# Substitutions at an antibody interface with a DUF4911 protein

Target, a DUF4911 domain-containing protein from the Terrabacteria group: MTTILGIKLFERVTTAADFQKILSEYGCFIKTRIGLHSVSDGICAPNGIVLIEFIGNDETLAEFEKALNSLGKIEIQKMTFK

Starting Fv: VH: QVQLQESGPGLVKPSETLSLTCTVSGGSVSDIDYAWGWIRQPPGKGLEWIGSIRALGKTLYNPSLKSRVTISVDTSKNQFSLKMNSMTAADTAVYYCARIDQYIDEETGENSGPYFAYWGQGTLVTVSS VL: QSALTQPPSVSGAPGQRVAISCTGSSASDDFRFAVHWYQQLPRTAPKLLIYGNDKRPSGVPDRFSGSQSGTSASLVITGLQPEDEADYFCQSFDPNKPRSVFGTGTKVTVL

Predicted complex (target, then binder):
């Protein structure tokens, strides 16, 4: 089972460091990470989107989403493929 | 260059708790780019991963050992530690600490997965009465 | 199966080529992450030899090469030398358990 997360950060309500800390903590469960329409710093652009191919189990995915949602103004969209 | 050194007792009595510390120099246990892990090797046998910890405290444990293992980090001393309860003769092994790296391929976005980039010299722990 | 499968031993004369296979414990699953390789000289700690399937850290000679395809990975040593006599372990990560998994180990003997 593969889950794709699209993650959009609205304005700079959190620092790039806080987002990166969460990605680093869950790095063993992230198979692919791609920034879309990124400038040189990519992940923290006001209108940038990060795509995550997540390969952890459902419990780990729920933990990851909870950590991301704690960042404030963020949008997460998921696609799950079997 | 990063260097890792294991410390702790070489002899543990059965049923007691093993406590080992890994001291890191030339790098920081607070660096979010890395995880820090413990691996053991019974004499004449293969390598068994015990667990790992990342800078903000997320731990992963080998499911076969999870019930009796705790890994922690002490940022003030630049150390991370292993505690393993209920030791038996089967736990006699050389214990290694290691830095765990991974990278994202810039062209594909693919993650290498974790690997053990630097290892301590190892410390033999014998479980005997 | 809790370990990646490797042959117990391989041998070769100086200058020859040896190959070490590494296969997953699940026959139906590809490796989810890259395969990494470690060399362990007698009475020493393991040392990273190959990472990311095929990359050599600084200081590792180019006679060591790695590859991965499907459910199998391979370490190849060309121009075999006496100092290559050691134990070799593969390793990958299983995100479903989760755990890092080492291979069973291969002793390389130089004849």
């Amino acid at each position: 089972m593969t889950t794709i997360l699209g993650i959009k950060l609205f304005e700079r309500v959190t620092t790039a460091a806080d987002f990166q800390k969460i990605l680093s903590e869950y790095g063993c469960f992230i198979k692919t990470r791609i920034g879309l329409h990124s400038v040189s710093d990519g992940i923290c652009a006001p209108n940038g989107i990060v795509l995550i191919e997540f390969i952890g189990n459902d419990e780990t995915l729920a933990e990851f989403e909870k950590a991301l949602n704690s960042l404030g103004k963020i949008e997460i969209q998921k696609m799950t493929f079997k | 260059q990063v260097q890792l050194q294991e410390s702790g007792p070489g002899l543990v009595k059965p049923s007691e708790t093993l406590s080992l510390t890994c001291t890191v120099s030339g790098g920081s246990v607070s660096d979010i780019d890395y995880a820090w892990g413990w691996i053991r090797q019974p004499p004449g046998k293969g390598l068994e991963w015990i667990g790992s910890i990342r800078a903000l405290g997320k731990t992963l444990y080998n499911p076969s050992l999870k019930s009796r293992v705790t890994i922690s980090v002490d940022t003030s001393k630049n150390q991370f530690s292993l505690k393993m309860n209920s030791m038996t003769a089967a736990d006699t092994a050389v214990y290694y600490c290691a830095r765990i790296d991974q990278y994202i391929d810039e062209e594909t976005g693919e993650n290498s997965g974790p690997y053990f980039a630097y290892w301590g010299q190892g410390t033999l722990v014998t479980v005997s009465s | 199966q809790s370990a990646l499968t490797q042959p117990p031993s391989v041998s070769g004369a100086p200058g020859q080529r040896v190959a070490i296979s590494c296969t997953g414990s699940s026959a139906s699953d590809d490796f989810r992450f890259a395969v990494h390789w470690y060399q362990q000289l007698p009475r020493t700690a393991p040392k990273l030899l190959i990472y990311g399937n095929d990359k050599r850290p600084s200081g590792v000679p180019d006679r060591f090469s790695g590859s991965q395809s499907g459910t199998s990975a391979s370490l190849v040593i060309t121009g075999l030398q006496p100092e290559d006599e050691a134990d070799y372990f593969c390793q990958s990560f299983d995100p479903n358990k989760p755990r890092s998994v080492f291979g069973t180990g291969t002793k390389v003997t130089v004849l």

The site runs from a helical stretch of the target around S24–F29 into a strand at K31–R33, with I55 on a nearby loop. Antibody residues carry VH or VL and are numbered sequentially along each chain; all others are the target's. The structures and binding outcomes are computed predictions, with no affinity measurements behind them. Each trial modifies the reference, meaning the best design so far.

## The face around E25 and C28

Trial 1. If we introduce VH P114Y, the prediction is looser binding. Both proline and tyrosine rest against C28, so the contacts leave the loss unexplained. Proline may help hold CDR-H3 in shape.

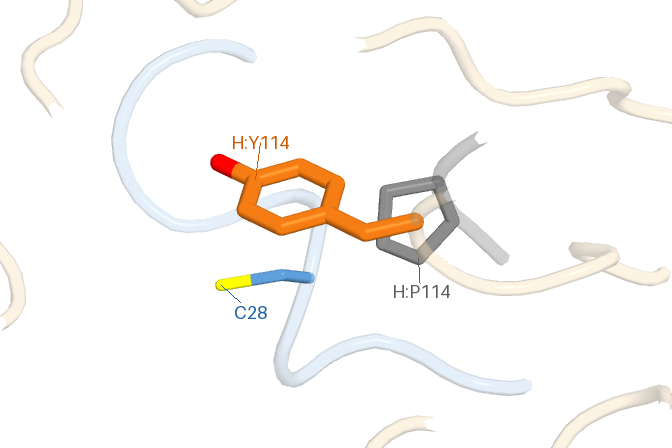
VH P114Y beside C28, with the old side chain gray, the new one orange and target residues blue. Dashes in these pictures mark polar contacts in a single prediction; the text counts only contacts that most of the models share.

Trial 2. One would expect the VH R54N variant to bind far more weakly than the reference. Arginine lies against S24 and E25 and hydrogen-bonds to the S24 backbone, whereas the shorter asparagine only grazes E25. VH L56 and VH K58 also lose their backbone hydrogen bonds to E25, suggesting that CDR-H2 needs bulk here.

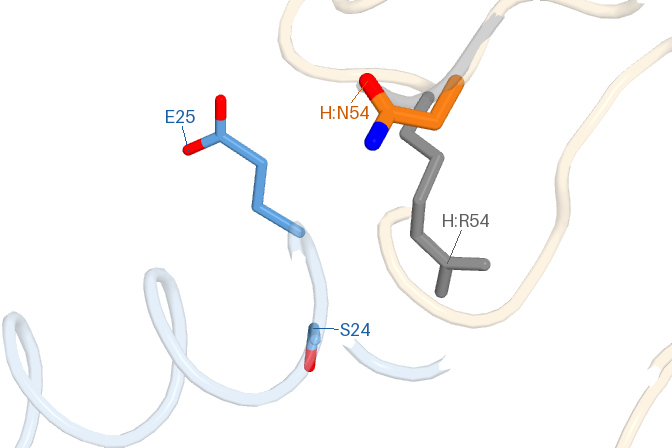
VH R54N with S24 and E25.

Trial 3. The binder with VH L60R is predicted to fall far short of the reference. Leucine covers C28 and F29, while arginine keeps only F29. The same backbone bonds to E25 disappear, and VH K58 leaves Y26. A long, charged side chain probably fits this hydrophobic patch poorly.

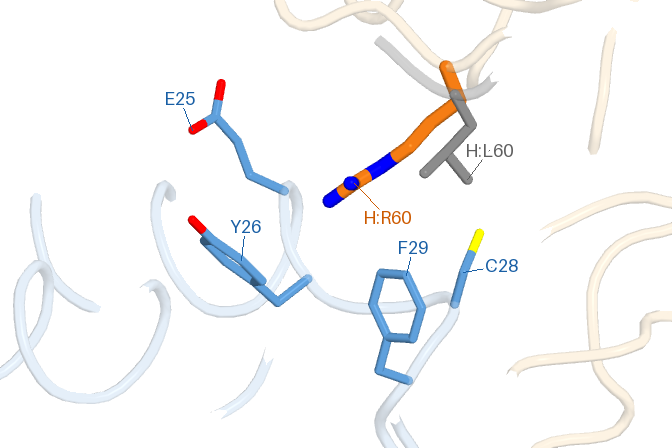
VH L60R with E25, Y26, C28 and F29.

Trial 4. With VH L60Q and VL F93N together, we get weaker predicted binding. Glutamine retains leucine's partners, but asparagine gives up phenylalanine's contact with C28, and VH P114 and VL F33 lose C28 too. VL R32 gains a backbone hydrogen bond to K31. Poorer hydrophobic cover is a plausible cause, though neither substitution is isolated.

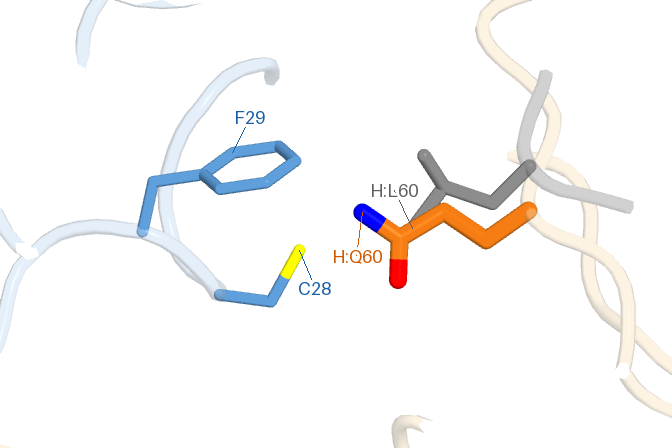
VH L60Q with C28 and F29.

Trial 5. We would expect VH R54F plus VH A55G to bind more tightly than the reference. Phenylalanine gives up arginine's hold on S24 but stays against E25 and reaches C28, whose nonpolar side chain should suit a ring. VH position 55 only skims E25 either way, while VH G57 gains a backbone hydrogen bond to it. The pair shares the credit and is carried forward.

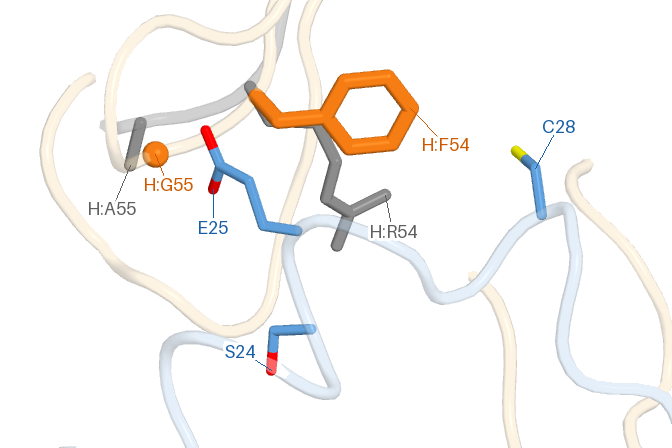
VH R54F and VH A55G with S24, E25 and C28.

Trial 6. The binder with VH G57K is predicted to outbind the reference. Glycine's backbone hydrogen bond to E25 gives way to lysine packing against that residue. VH L56 loses its contacts with K21 and E25, while VH I32 gains a backbone hydrogen bond to S24. Positive charge near a glutamate may help, although no salt bridge appears. This becomes the reference.

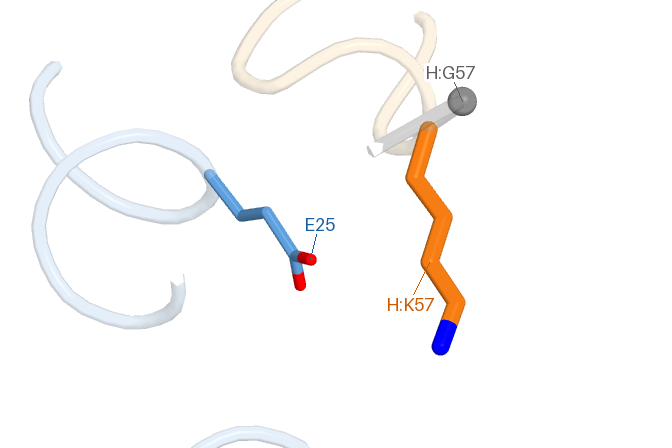
VH G57K beside E25.

## The light chain and the flanking loops

Trial 7. Introduce VL F93T, and modelled binding loosens. Threonine has no lasting target contact where phenylalanine meets C28, and VL P95 comes off I55. New contacts from VH K58 to F29 and from the VL R32 backbone to K31 do not compensate. The ring's reach seems to matter.

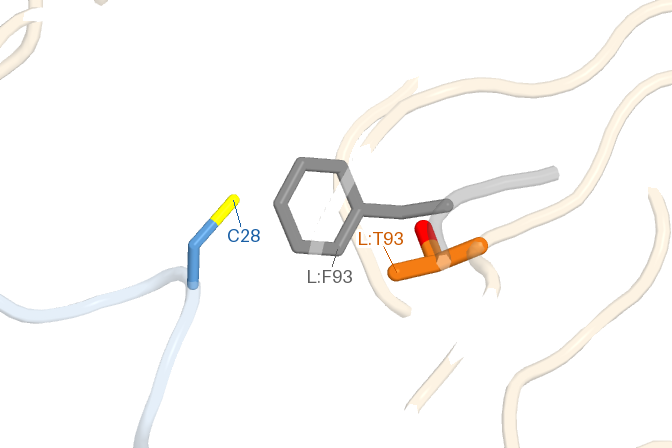
VL F93T near C28.

Trial 8. One would expect the VH V29I variant to bind about as tightly as the reference. Neither side chain engages the target consistently, so the extra carbon has little to act on. Valine stays.

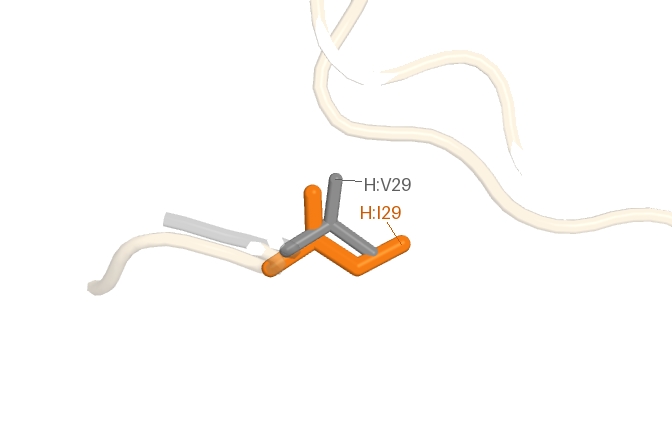
VH V29I, with no target residue close enough to draw.

Trial 9. The binder with VH L60F and VL R32S is predicted to underperform the reference. Phenylalanine touches F29 but lacks leucine's contact with C28. Serine makes a backbone hydrogen bond to K31 in place of arginine's packing against I55. VL P95 picks up F29, but VH E110 loses its salt bridge to K31. Either substitution could be responsible.

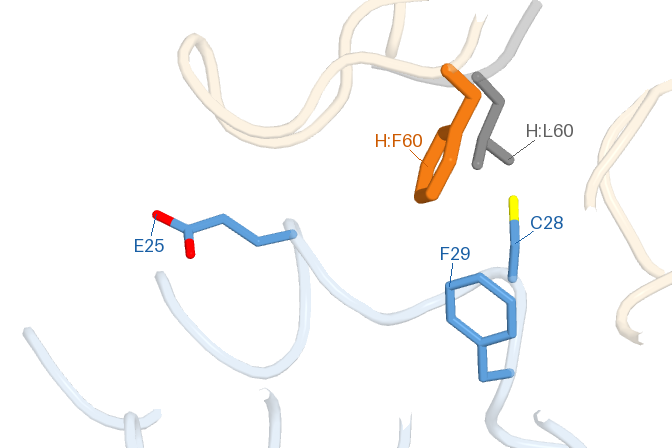
VH L60F with E25, C28 and F29.

Trial 10. If we introduce VH I32G and VH N111L, predicted binding holds steady. Glycine keeps the backbone hydrogen bond to S24 but loses isoleucine's contact with Q20. Leucine cannot make asparagine's hydrogen bonds to the G27 and I30 backbones, yet it keeps the main-chain bond to K31 and extends its packing to T32 and R33. Gains and losses may cancel, and the reference stands.

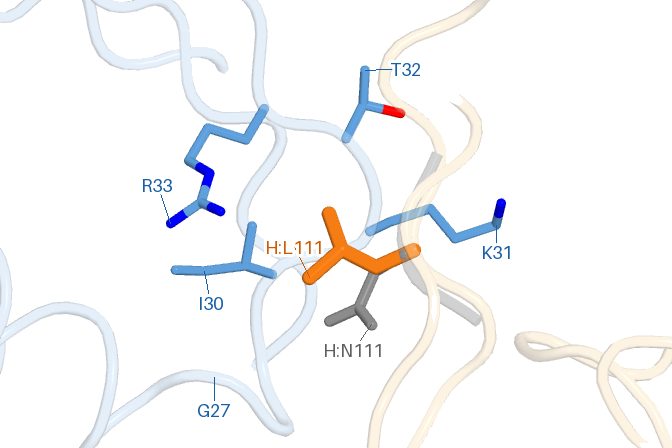
VH N111L with G27 and I30 through R33.

Trial 11. The variant with VL F93I and VL P98I is expected to bind more weakly. At VL 98, isoleucine adds C28 and I55 to proline's contact with F29, but at VL 93 it loses C28. VH K58 gains F29 and VL P95 loses I55, as with threonine. Hydrophobicity alone may be insufficient at VL 93, though the second substitution clouds that reading.

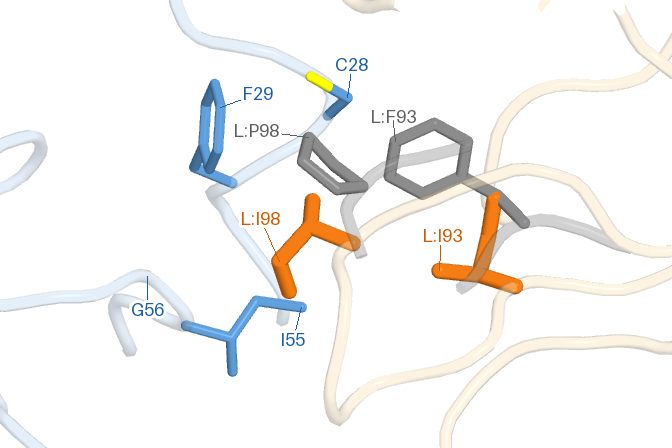
VL P98I and VL F93I with C28, F29, I55 and G56.

## Along G27–K31 and back to CDR-H2

Trial 12. The binder with VH Q102L and VH N111S is predicted to outbind the reference. Glutamine by now only brushes G27 and C28, whereas leucine settles against G27, where the absence of a side chain plausibly leaves room for close packing. Serine drops the bonds to G27 and I30 but keeps both the main-chain bond and the packing at K31. VH E110 gains packing against K31, VL N96 gains a backbone hydrogen bond to N57, and VL F33 leaves I55. Both substitutions are carried forward, with their separate contributions unknown.

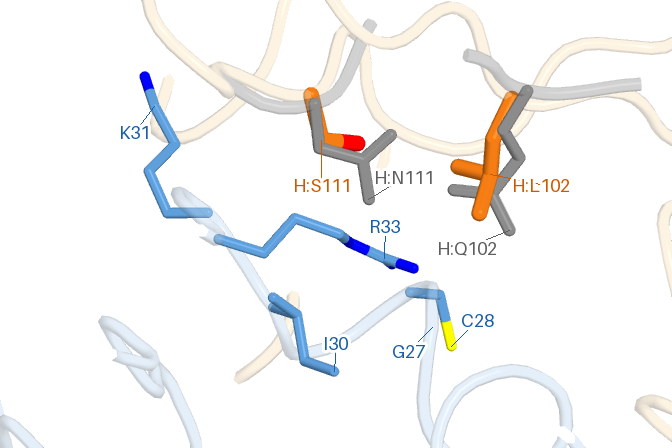
VH N111S and VH Q102L with G27, C28, I30, K31 and R33.

Trial 13. Adding VH K57R and VL F33M leaves predicted binding about level. Arginine keeps lysine's packing and adds a salt bridge to E25. Methionine retains K31 but trades phenylalanine's F29 and I30 contacts for I55. The effects may offset each other or both be small, and neither substitution is kept.

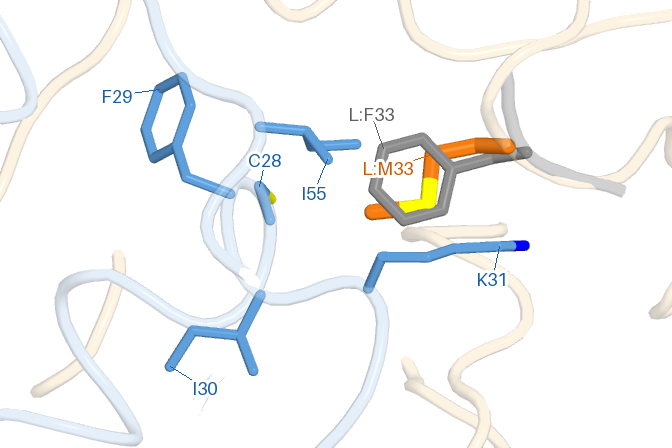
VL F33M with C28 through K31 and I55.

Trial 14. One would expect VH S111R with VH P114D to bind far more weakly than the reference. Arginine keeps the main-chain bond to K31 and restores the bonds to G27 and I30, but loses serine's packing against K31. VH E110 loses both its packing and its salt bridge there, while VL F33 regains I55. Aspartate still touches C28, putting a charge where proline was nonpolar. That charge, or arginine so near K31, could be costly.

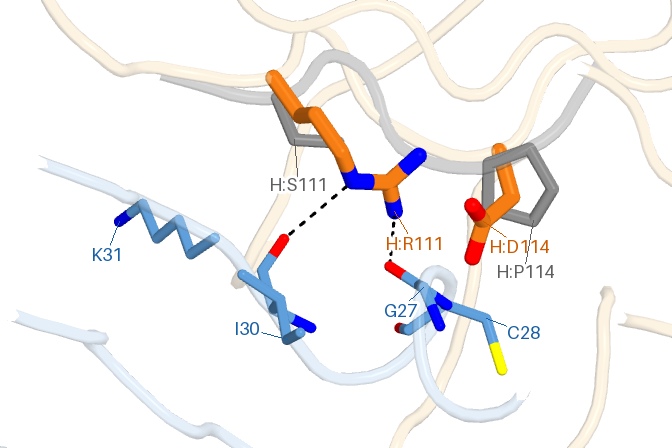
VH S111R and VH P114D with G27, C28, I30 and K31.

Trial 15. The binder with VH F54P and VH P114L is predicted to trail the reference by a wide margin. Phenylalanine's contacts with E25 and C28 shrink to proline's glancing touch on E25, while leucine at VH 114 retains C28. VH I32 loses its bond to S24, and VH E110 its packing against K31. Lost bulk at VH 54 would fit the asparagine result, but either substitution may contribute.

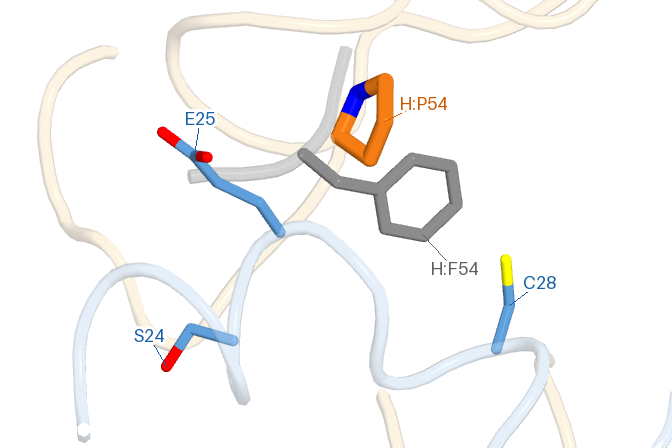
VH F54P with S24, E25 and C28.

## The interface as a whole

The best design comes from trial 12 and carries VH R54F, A55G, G57K, Q102L and N111S. It is predicted to bind far better than the starting Fv, with a confidently modelled interface.

Final Fv: VH: QVQLQESGPGLVKPSETLSLTCTVSGGSVSDIDYAWGWIRQPPGKGLEWIGSIFGLKKTLYNPSLKSRVTISVDTSKNQFSLKMNSMTAADTAVYYCARIDLYIDEETGESSGPYFAYWGQGTLVTVSS VL: QSALTQPPSVSGAPGQRVAISCTGSSASDDFRFAVHWYQQLPRTAPKLLIYGNDKRPSGVPDRFSGSQSGTSASLVITGLQPEDEADYFCQSFDPNKPRSVFGTGTKVTVL

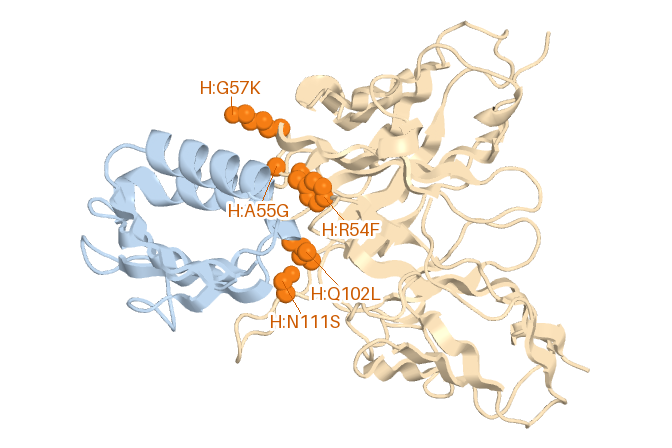
The final complex, with the target pale blue, the binder pale orange and side chains that differ from the start shown as orange spheres.

The predictions favor nonpolar cover over C28 and F29, supplied by VH F54, VH L60, VH P114 and VL F93. Around E25 they favor bulk at VH 54 and a long, basic side chain at VH 57, with VH K58 pairing with E63. At G27 and the strand, they favor VH L102 and S111 as a pair, main-chain hydrogen bonds to K31 and R33, and an acidic VH E110 opposite K31.

They argue against short side chains at VH 54, arginine at VH 60, smaller replacements for the VL F93 ring, and replacing VH P114, although several of those variants carry a second substitution. Extra hydrogen bonds or salt bridges do not reliably improve predicted binding when packing is lost elsewhere.